The target is a putative signal transduction protein with CBS domains, from Gammaproteobacteria.

Target sequence: MSAPKVTVQQVMTHRFVALDGIATVAEGVRQLREAGADALIINKRDSHDEYGLVLLSDIGKQVVARDRAADRVNLYEVMTKPVVSVSPQMDIRYCARLFERFSINQAPVEEAGAIVGLVSYRDLVLRGLE

Starting binder: GAEKKLERAYKELQKSIENQEYQAKINYVYKLAKLPAKPDTLDRFKRVINIYKNDEEMLNLLKALFRIFLKYPSVFSDAQLKDIRKAYKELLKY

In silico complex, binder last:
Amino acid sequence: MSAPKVTVQQVMTHRFVALDGIATVAEGVRQLREAGADALIINKRDSHDEYGLVLLSDIGKQVVARDRAADRVNLYEVMTKPVVSVSPQMDIRYCARLFERFSINQAPVEEAGAIVGLVSYRDLVLRGLE
Amino acid sequence: GAEKKLERAYKELQKSIENQEYQAKINYVYKLAKLPAKPDTLDRFKRVINIYKNDEEMLNLLKALFRIFLKYPSVFSDAQLKDIRKAYKELLKY
């Protein structure tokens, strides 16, 4: 008897912050702190644009490590765009394989053109293992 | 116009894909092609090709996707087309 399929929707977090790319890293950090979130979604500017993603590691590498003033760096300067996104219906085994092959540890969950959550290795392991 | 035709062709390609990993990667390449070209755009295309260089099914999907791009060149800027043509040339080596 096979184990039930576990989907990204079942393990993803809804805890994320969305900001405009012209917001500063300082504002992004404040929002992350207030929300208890680990990543920022950067909003599309128009219907032809794509979401961006700013991880804590992006801020760590590009701002903290370089001793830059967080209020003088915009989020668009440190974001990844486009990002690999996953569907809520994706089997977590495929999601983990995708993460390994792209050398990523977190991805936005996208449904019908909207971000509905985030999924990380932490989610896949701590919530996804039976 | 040409943009709607490209979108329709892309959606038909996506419907043909059963492997969820391939769907996500083909979507990423599609998004990358449609965004304004950057100095690293070509290298990002090449990275995907290299990851899948031994995966004939994925390589065929990438070839199909790039042929869709090149069928509707008016959708893209000259800078985008330069990167797309170079990536397709690289892809055809496999």

All structures and binding effects here are computed estimates that only experiments could confirm.

## Round 1

Binder Asn27 grazes target Ser85, while binder Leu61 and Asp78 make no lasting contact. What follows from Asn27 to Arg, Leu61 to Ile and Asp78 to Lys?

Prediction: The trio is predicted to be beneficial and becomes the current lead. Arg27 hydrogen-bonds to target Ser85, including its backbone, while binder Lys31 loses its bond there. Arginine's reach may explain the gain, though no mutation is isolated.

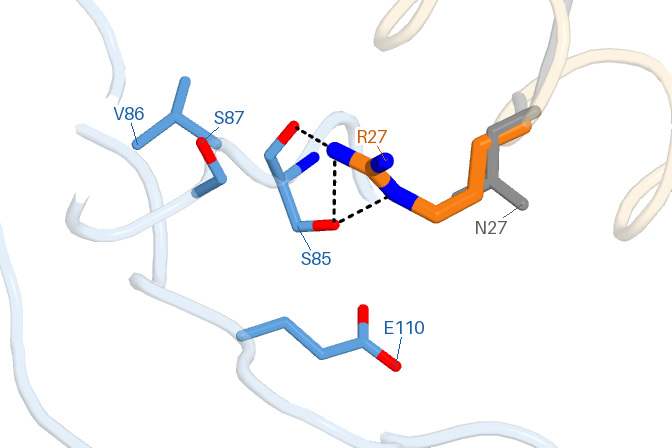
Asn27 to Arg near target Ser85 and Glu110, with the old side chain gray, the new orange and target residues blue. Each close-up shows one of several predicted models, with close polar atoms joined by dashes; a bond that most other predictions lack is treated as absent in the text.

## Round 2

Lys25, on binder helix 2, lies against target Leu98 and Phe102. How does Lys25 to Ala fare?

Prediction: It outperforms by far in silico and becomes the current lead. Ala25 touches only Phe102, and binder Arg27 loses one bond to target Ser85. A methyl group probably suits this hydrophobic patch better than a long, charged chain.

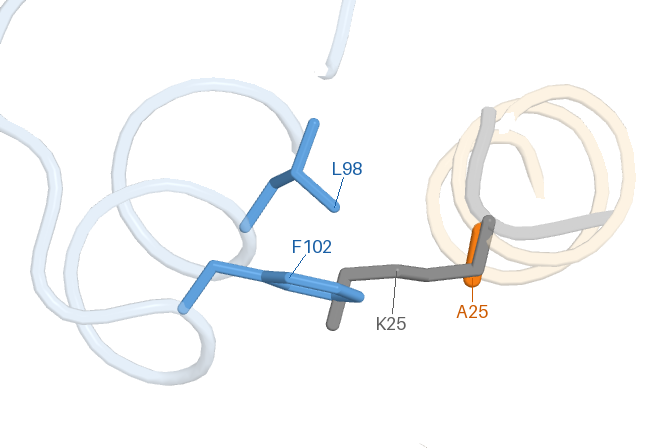
Lys25 to Ala beside target Leu98 and Phe102.

## Round 3

Binder Tyr28 covers target Pro82, Val83, Val84 and Phe102; binder Ile51 and Tyr52 meet target Arg101 and Phe102. What about Tyr28 to Leu, Ile51 to Leu and Tyr52 to Trp?

Prediction: These are expected to hurt badly, and no reliable complex emerges. Reshaping three neighbors of Phe102 may spoil the fit, but blame cannot be assigned.

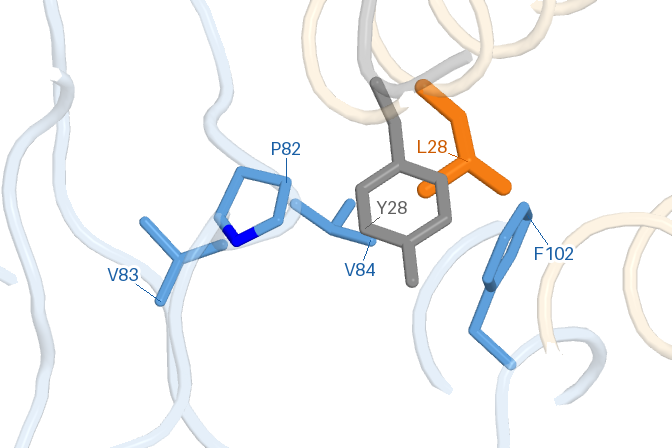
Tyr28 to Leu, overlaid on the earlier pose, by target Pro82, Val83, Val84 and Phe102.

## Round 4

Binder Gln20 hydrogen-bonds to the backbone of target Gln89 and Asp91 and touches Met90 and Tyr94. What if Gln20 to Trp joins Ile51 to Glu and Tyr52 to Trp, both facing target Arg101 and Phe102?

Prediction: The set is predicted to impair binding. Trp20 loses the hydrogen bonds, Trp52 keeps both neighbors, and Glu51 forms a salt bridge with Arg101 but leaves Phe102. Binder Tyr28 also loses target Val83. Lost hydrophobic contact may outweigh the new charge pair.

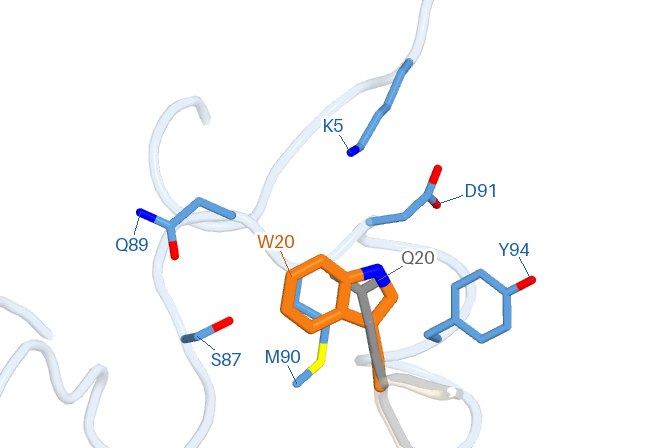
Gln20 to Trp among target Gln89, Met90, Asp91 and Tyr94.

## Round 5

Binder Glu21 touches target Arg97 and Leu98 and forms a salt bridge with Arg101. Binder Ala25 meets target Phe102, and binder Asp55 brushes Arg101. What do Glu21 to His, Ala25 to Leu and Asp55 to Phe do?

Prediction: They are predicted to be strongly deleterious, leaving no trustworthy pose. Crowding against the target helix is one possible cause.

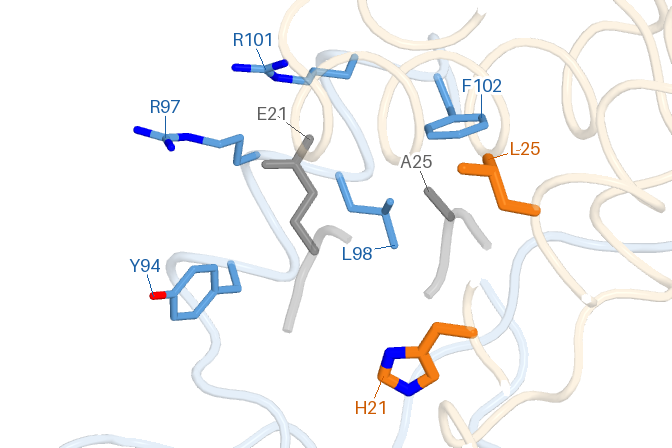
Glu21 to His and Ala25 to Leu, overlaid on the earlier pose, near target Leu98, Arg101 and Phe102.

## Round 6

Leu35, in a binder loop, rests against target Glu50, Lys81 and Pro82; binder Ile61 and Phe69 lie off the interface. Do Leu35 to Ala, Ile61 to Lys and Phe69 to Ile matter?

Prediction: They are predicted to be neutral, so the current lead stays. Ala35 keeps only Pro82, suggesting that leucine's other contacts add little.

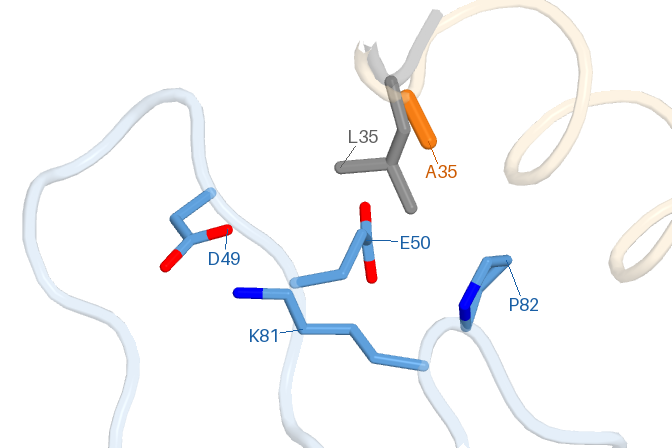
Leu35 to Ala near target Glu50, Lys81 and Pro82.

## Round 7

Binder Glu21 pairs with target Arg101, beside Arg97 and Leu98. What does Glu21 to Lys do alone?

Prediction: It underperforms severely in silico, with no dependable placement. The two arginines probably repel the added positive charge.

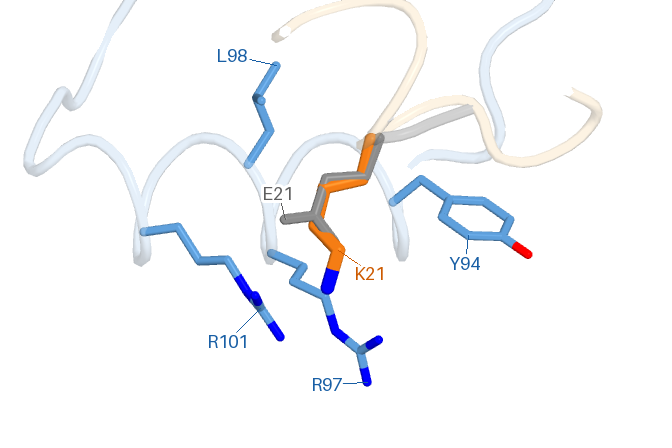
Glu21 to Lys, overlaid on the earlier pose, near target Arg97 and Arg101.

## Round 8

Binder Asn19 touches target Tyr94. Binder Lys31 touches target Pro82 and forms salt bridges with Glu50 and Glu110, and binder Arg47 hydrogen-bonds to the backbone of target Phe102. What comes of Asn19 to Phe, Lys31 to Arg and Arg47 to Leu?

Prediction: Binding is expected to change little. Arg31 preserves both salt bridges, as its charge allows. Phe19 and Leu47 lose contact, so the original interactions there seem dispensable.

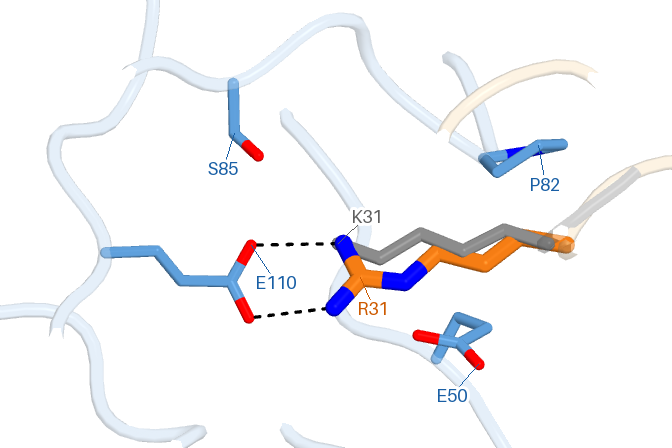
Lys31 to Arg near target Glu50, Pro82 and Glu110.

## Round 9

Binder Ala24 sits against target Leu98, Lys31 bridges the target's two glutamates, and Arg47 bonds to target Phe102. How do Ala24 to Tyr, Lys31 to Thr and Arg47 to Asn fare?

Prediction: This combination is expected to hurt greatly and yields no credible complex. Since round 8 tolerates losing Arg47, bulk at 24 or lost charge at 31 is the likelier cause.

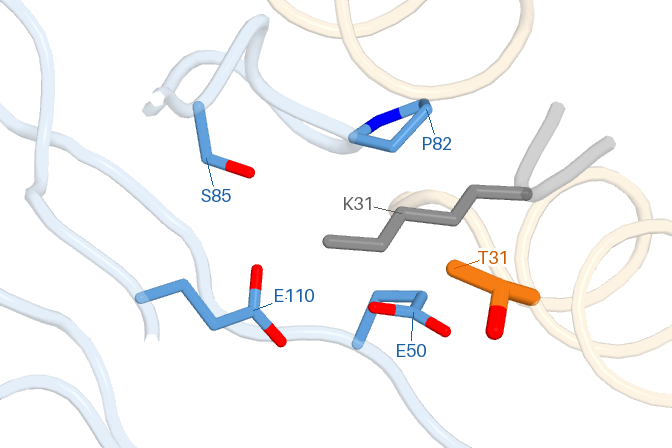
Lys31 to Thr, overlaid on the earlier pose, near target Glu50 and Glu110.

## Round 10

Binder Leu35 contacts target Glu50, Lys81 and Pro82. What does Leu35 to Ala do by itself?

Prediction: The effect is predicted to be neutral. Ala35 only skims Pro82, supporting the idea that this position is peripheral.

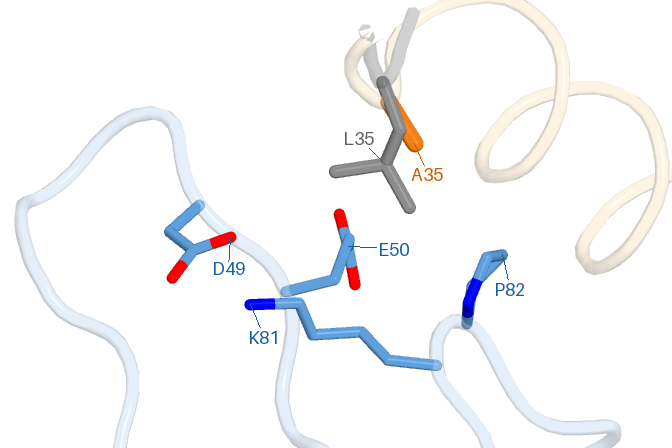
Leu35 to Ala beside target Asp49, Glu50, Lys81 and Pro82.

## Round 11

What if Leu35 to Gly removes the binder side chain from those same three target residues entirely?

Prediction: Modelled binding stays about level. Gly35 makes no persistent contact, while binder Lys38 gains a hydrogen bond to the backbone of target Lys81, which may compensate.

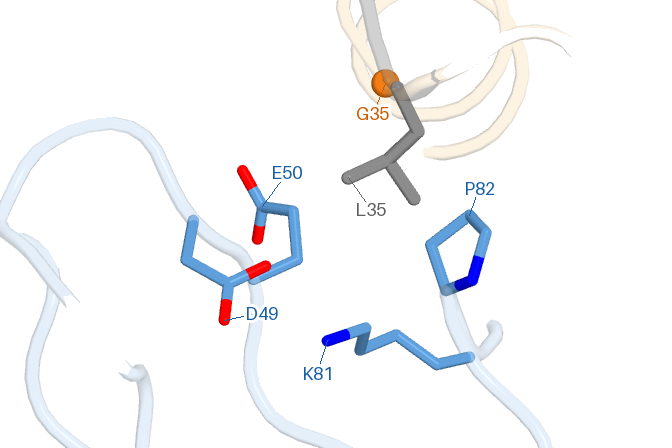
Leu35 to Gly near target Glu50, Lys81 and Pro82.

## Round 12

Binder Glu21 and Tyr52 both engage target Arg101, which binder Asp55 just reaches; Tyr52 also meets target Phe102. What about Glu21 to Ile, Tyr52 to Gln and Asp55 to Leu?

Prediction: They are predicted to impair binding severely. The binder adopts another pose, where none of the three holds a contact. Removing two acids and an aromatic ring around Arg101 may undermine the original arrangement.

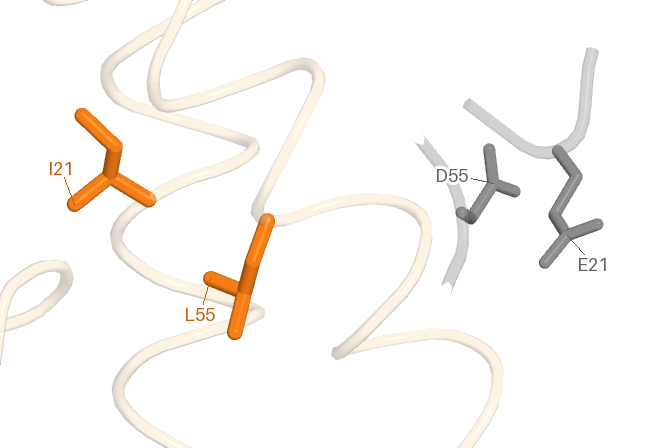
Glu21 to Ile and Asp55 to Leu, with the old binder overlaid on the new pose and no target residue near enough to draw.

## Round 13

Binder Tyr28 spans target Pro82, Val83, Val84 and Phe102. What is the effect of Tyr28 to Ser?

Prediction: This single mutation is predicted to be highly deleterious, and the binder finds no convincing pose. Serine is probably too small and polar to cover that hydrophobic surface.

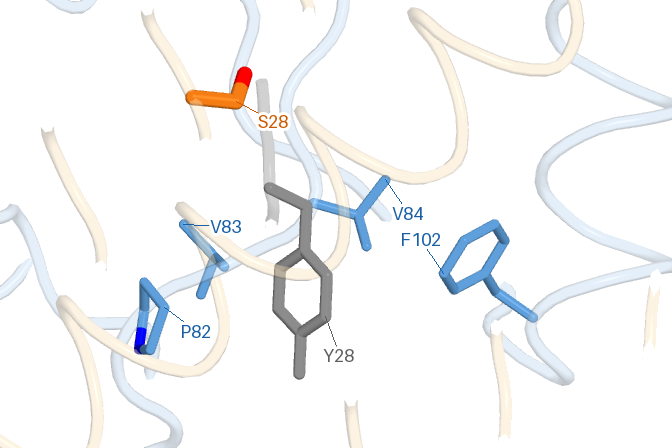
Tyr28 to Ser, overlaid on the earlier pose, by target Pro82, Val83, Val84 and Phe102.

## Round 14

Binder Glu3 grazes target His48, Asn19 touches target Tyr94, and Glu21 pairs with target Arg101. What follows from Glu3 to Gln, Asn19 to Val and Glu21 to Ser?

Prediction: The variant roughly matches the current lead in silico. Gln3 and Val19 lose contact, Ser21 touches only target Leu98, and binder Ala24 slips off that residue. The salt bridge thus appears optional: a small polar residue is tolerated here, unlike lysine.

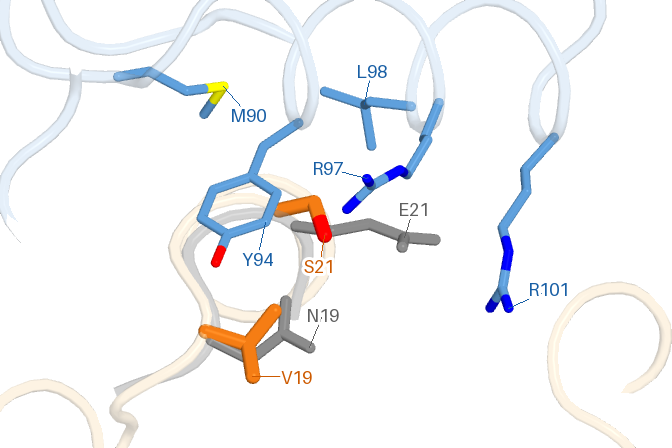
Glu21 to Ser and Asn19 to Val near target Tyr94, Leu98 and Arg101.

## Round 15

Binder Gln20 bonds to the backbone of target Gln89 and Asp91. How does Gln20 to Trp fare alone?

Prediction: It is expected neither to help nor to hurt. Trp20 lies against target Ser87, Gln89, Met90 and Tyr94, perhaps offsetting the lost bonds. Round 4's decline therefore probably involves position 51, 52 or both.

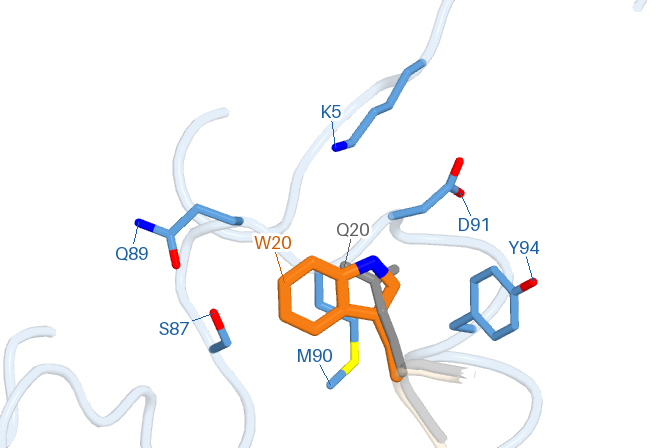
Gln20 to Trp against target Ser87, Gln89, Met90 and Tyr94.

## Round 16

Pro39, in a binder loop, has no sustained contact with the target. What does Pro39 to Asp do?

Prediction: It underperforms heavily in silico, giving no reliable complex. Contacts do not explain this; proline's rigidity may shape the loop before helix 3.

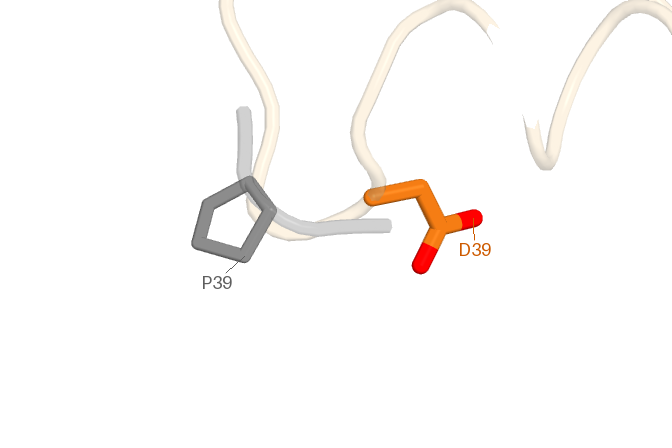
Pro39 to Asp, overlaid on the earlier pose, with no target residue near enough to draw.

## What the predictions favor

The best design comes from round 2 and carries Lys25 to Ala, Asn27 to Arg, Leu61 to Ile and Asp78 to Lys. It far outperforms the start in silico.

Final binder: GAEKKLERAYKELQKSIENQEYQAAIRYVYKLAKLPAKPDTLDRFKRVINIYKNDEEMLNILKALFRIFLKYPSVFSKAQLKDIRKAYKELLKY

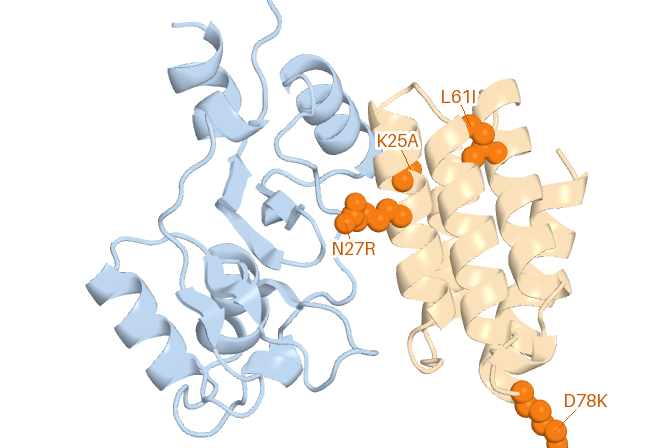
The final complex, with the target pale blue, the binder pale orange and mutated side chains as orange spheres.

The predictions favor hydrophobic cover from target Pro82 to Val84 and over Leu98 and Phe102. On the binder, that means a large aromatic at 28, alanine at 25 and probably a small residue at 24. Ile51 and Tyr52 also seem worth keeping, though neither is tested alone.

Around that core, they favor lysine or arginine at binder position 31 facing target Glu50 and Glu110, glutamate or serine at 21, and possibly Arg27 near target Ser85. Binder Arg44, which bonds to the backbone of target Lys81 and Pro82, is untested. Binder positions 19, 20, 35 and 47 tolerate some change.

They argue against lysine at binder position 21 or 25, shrinking Tyr28, and replacing Pro39 with aspartate.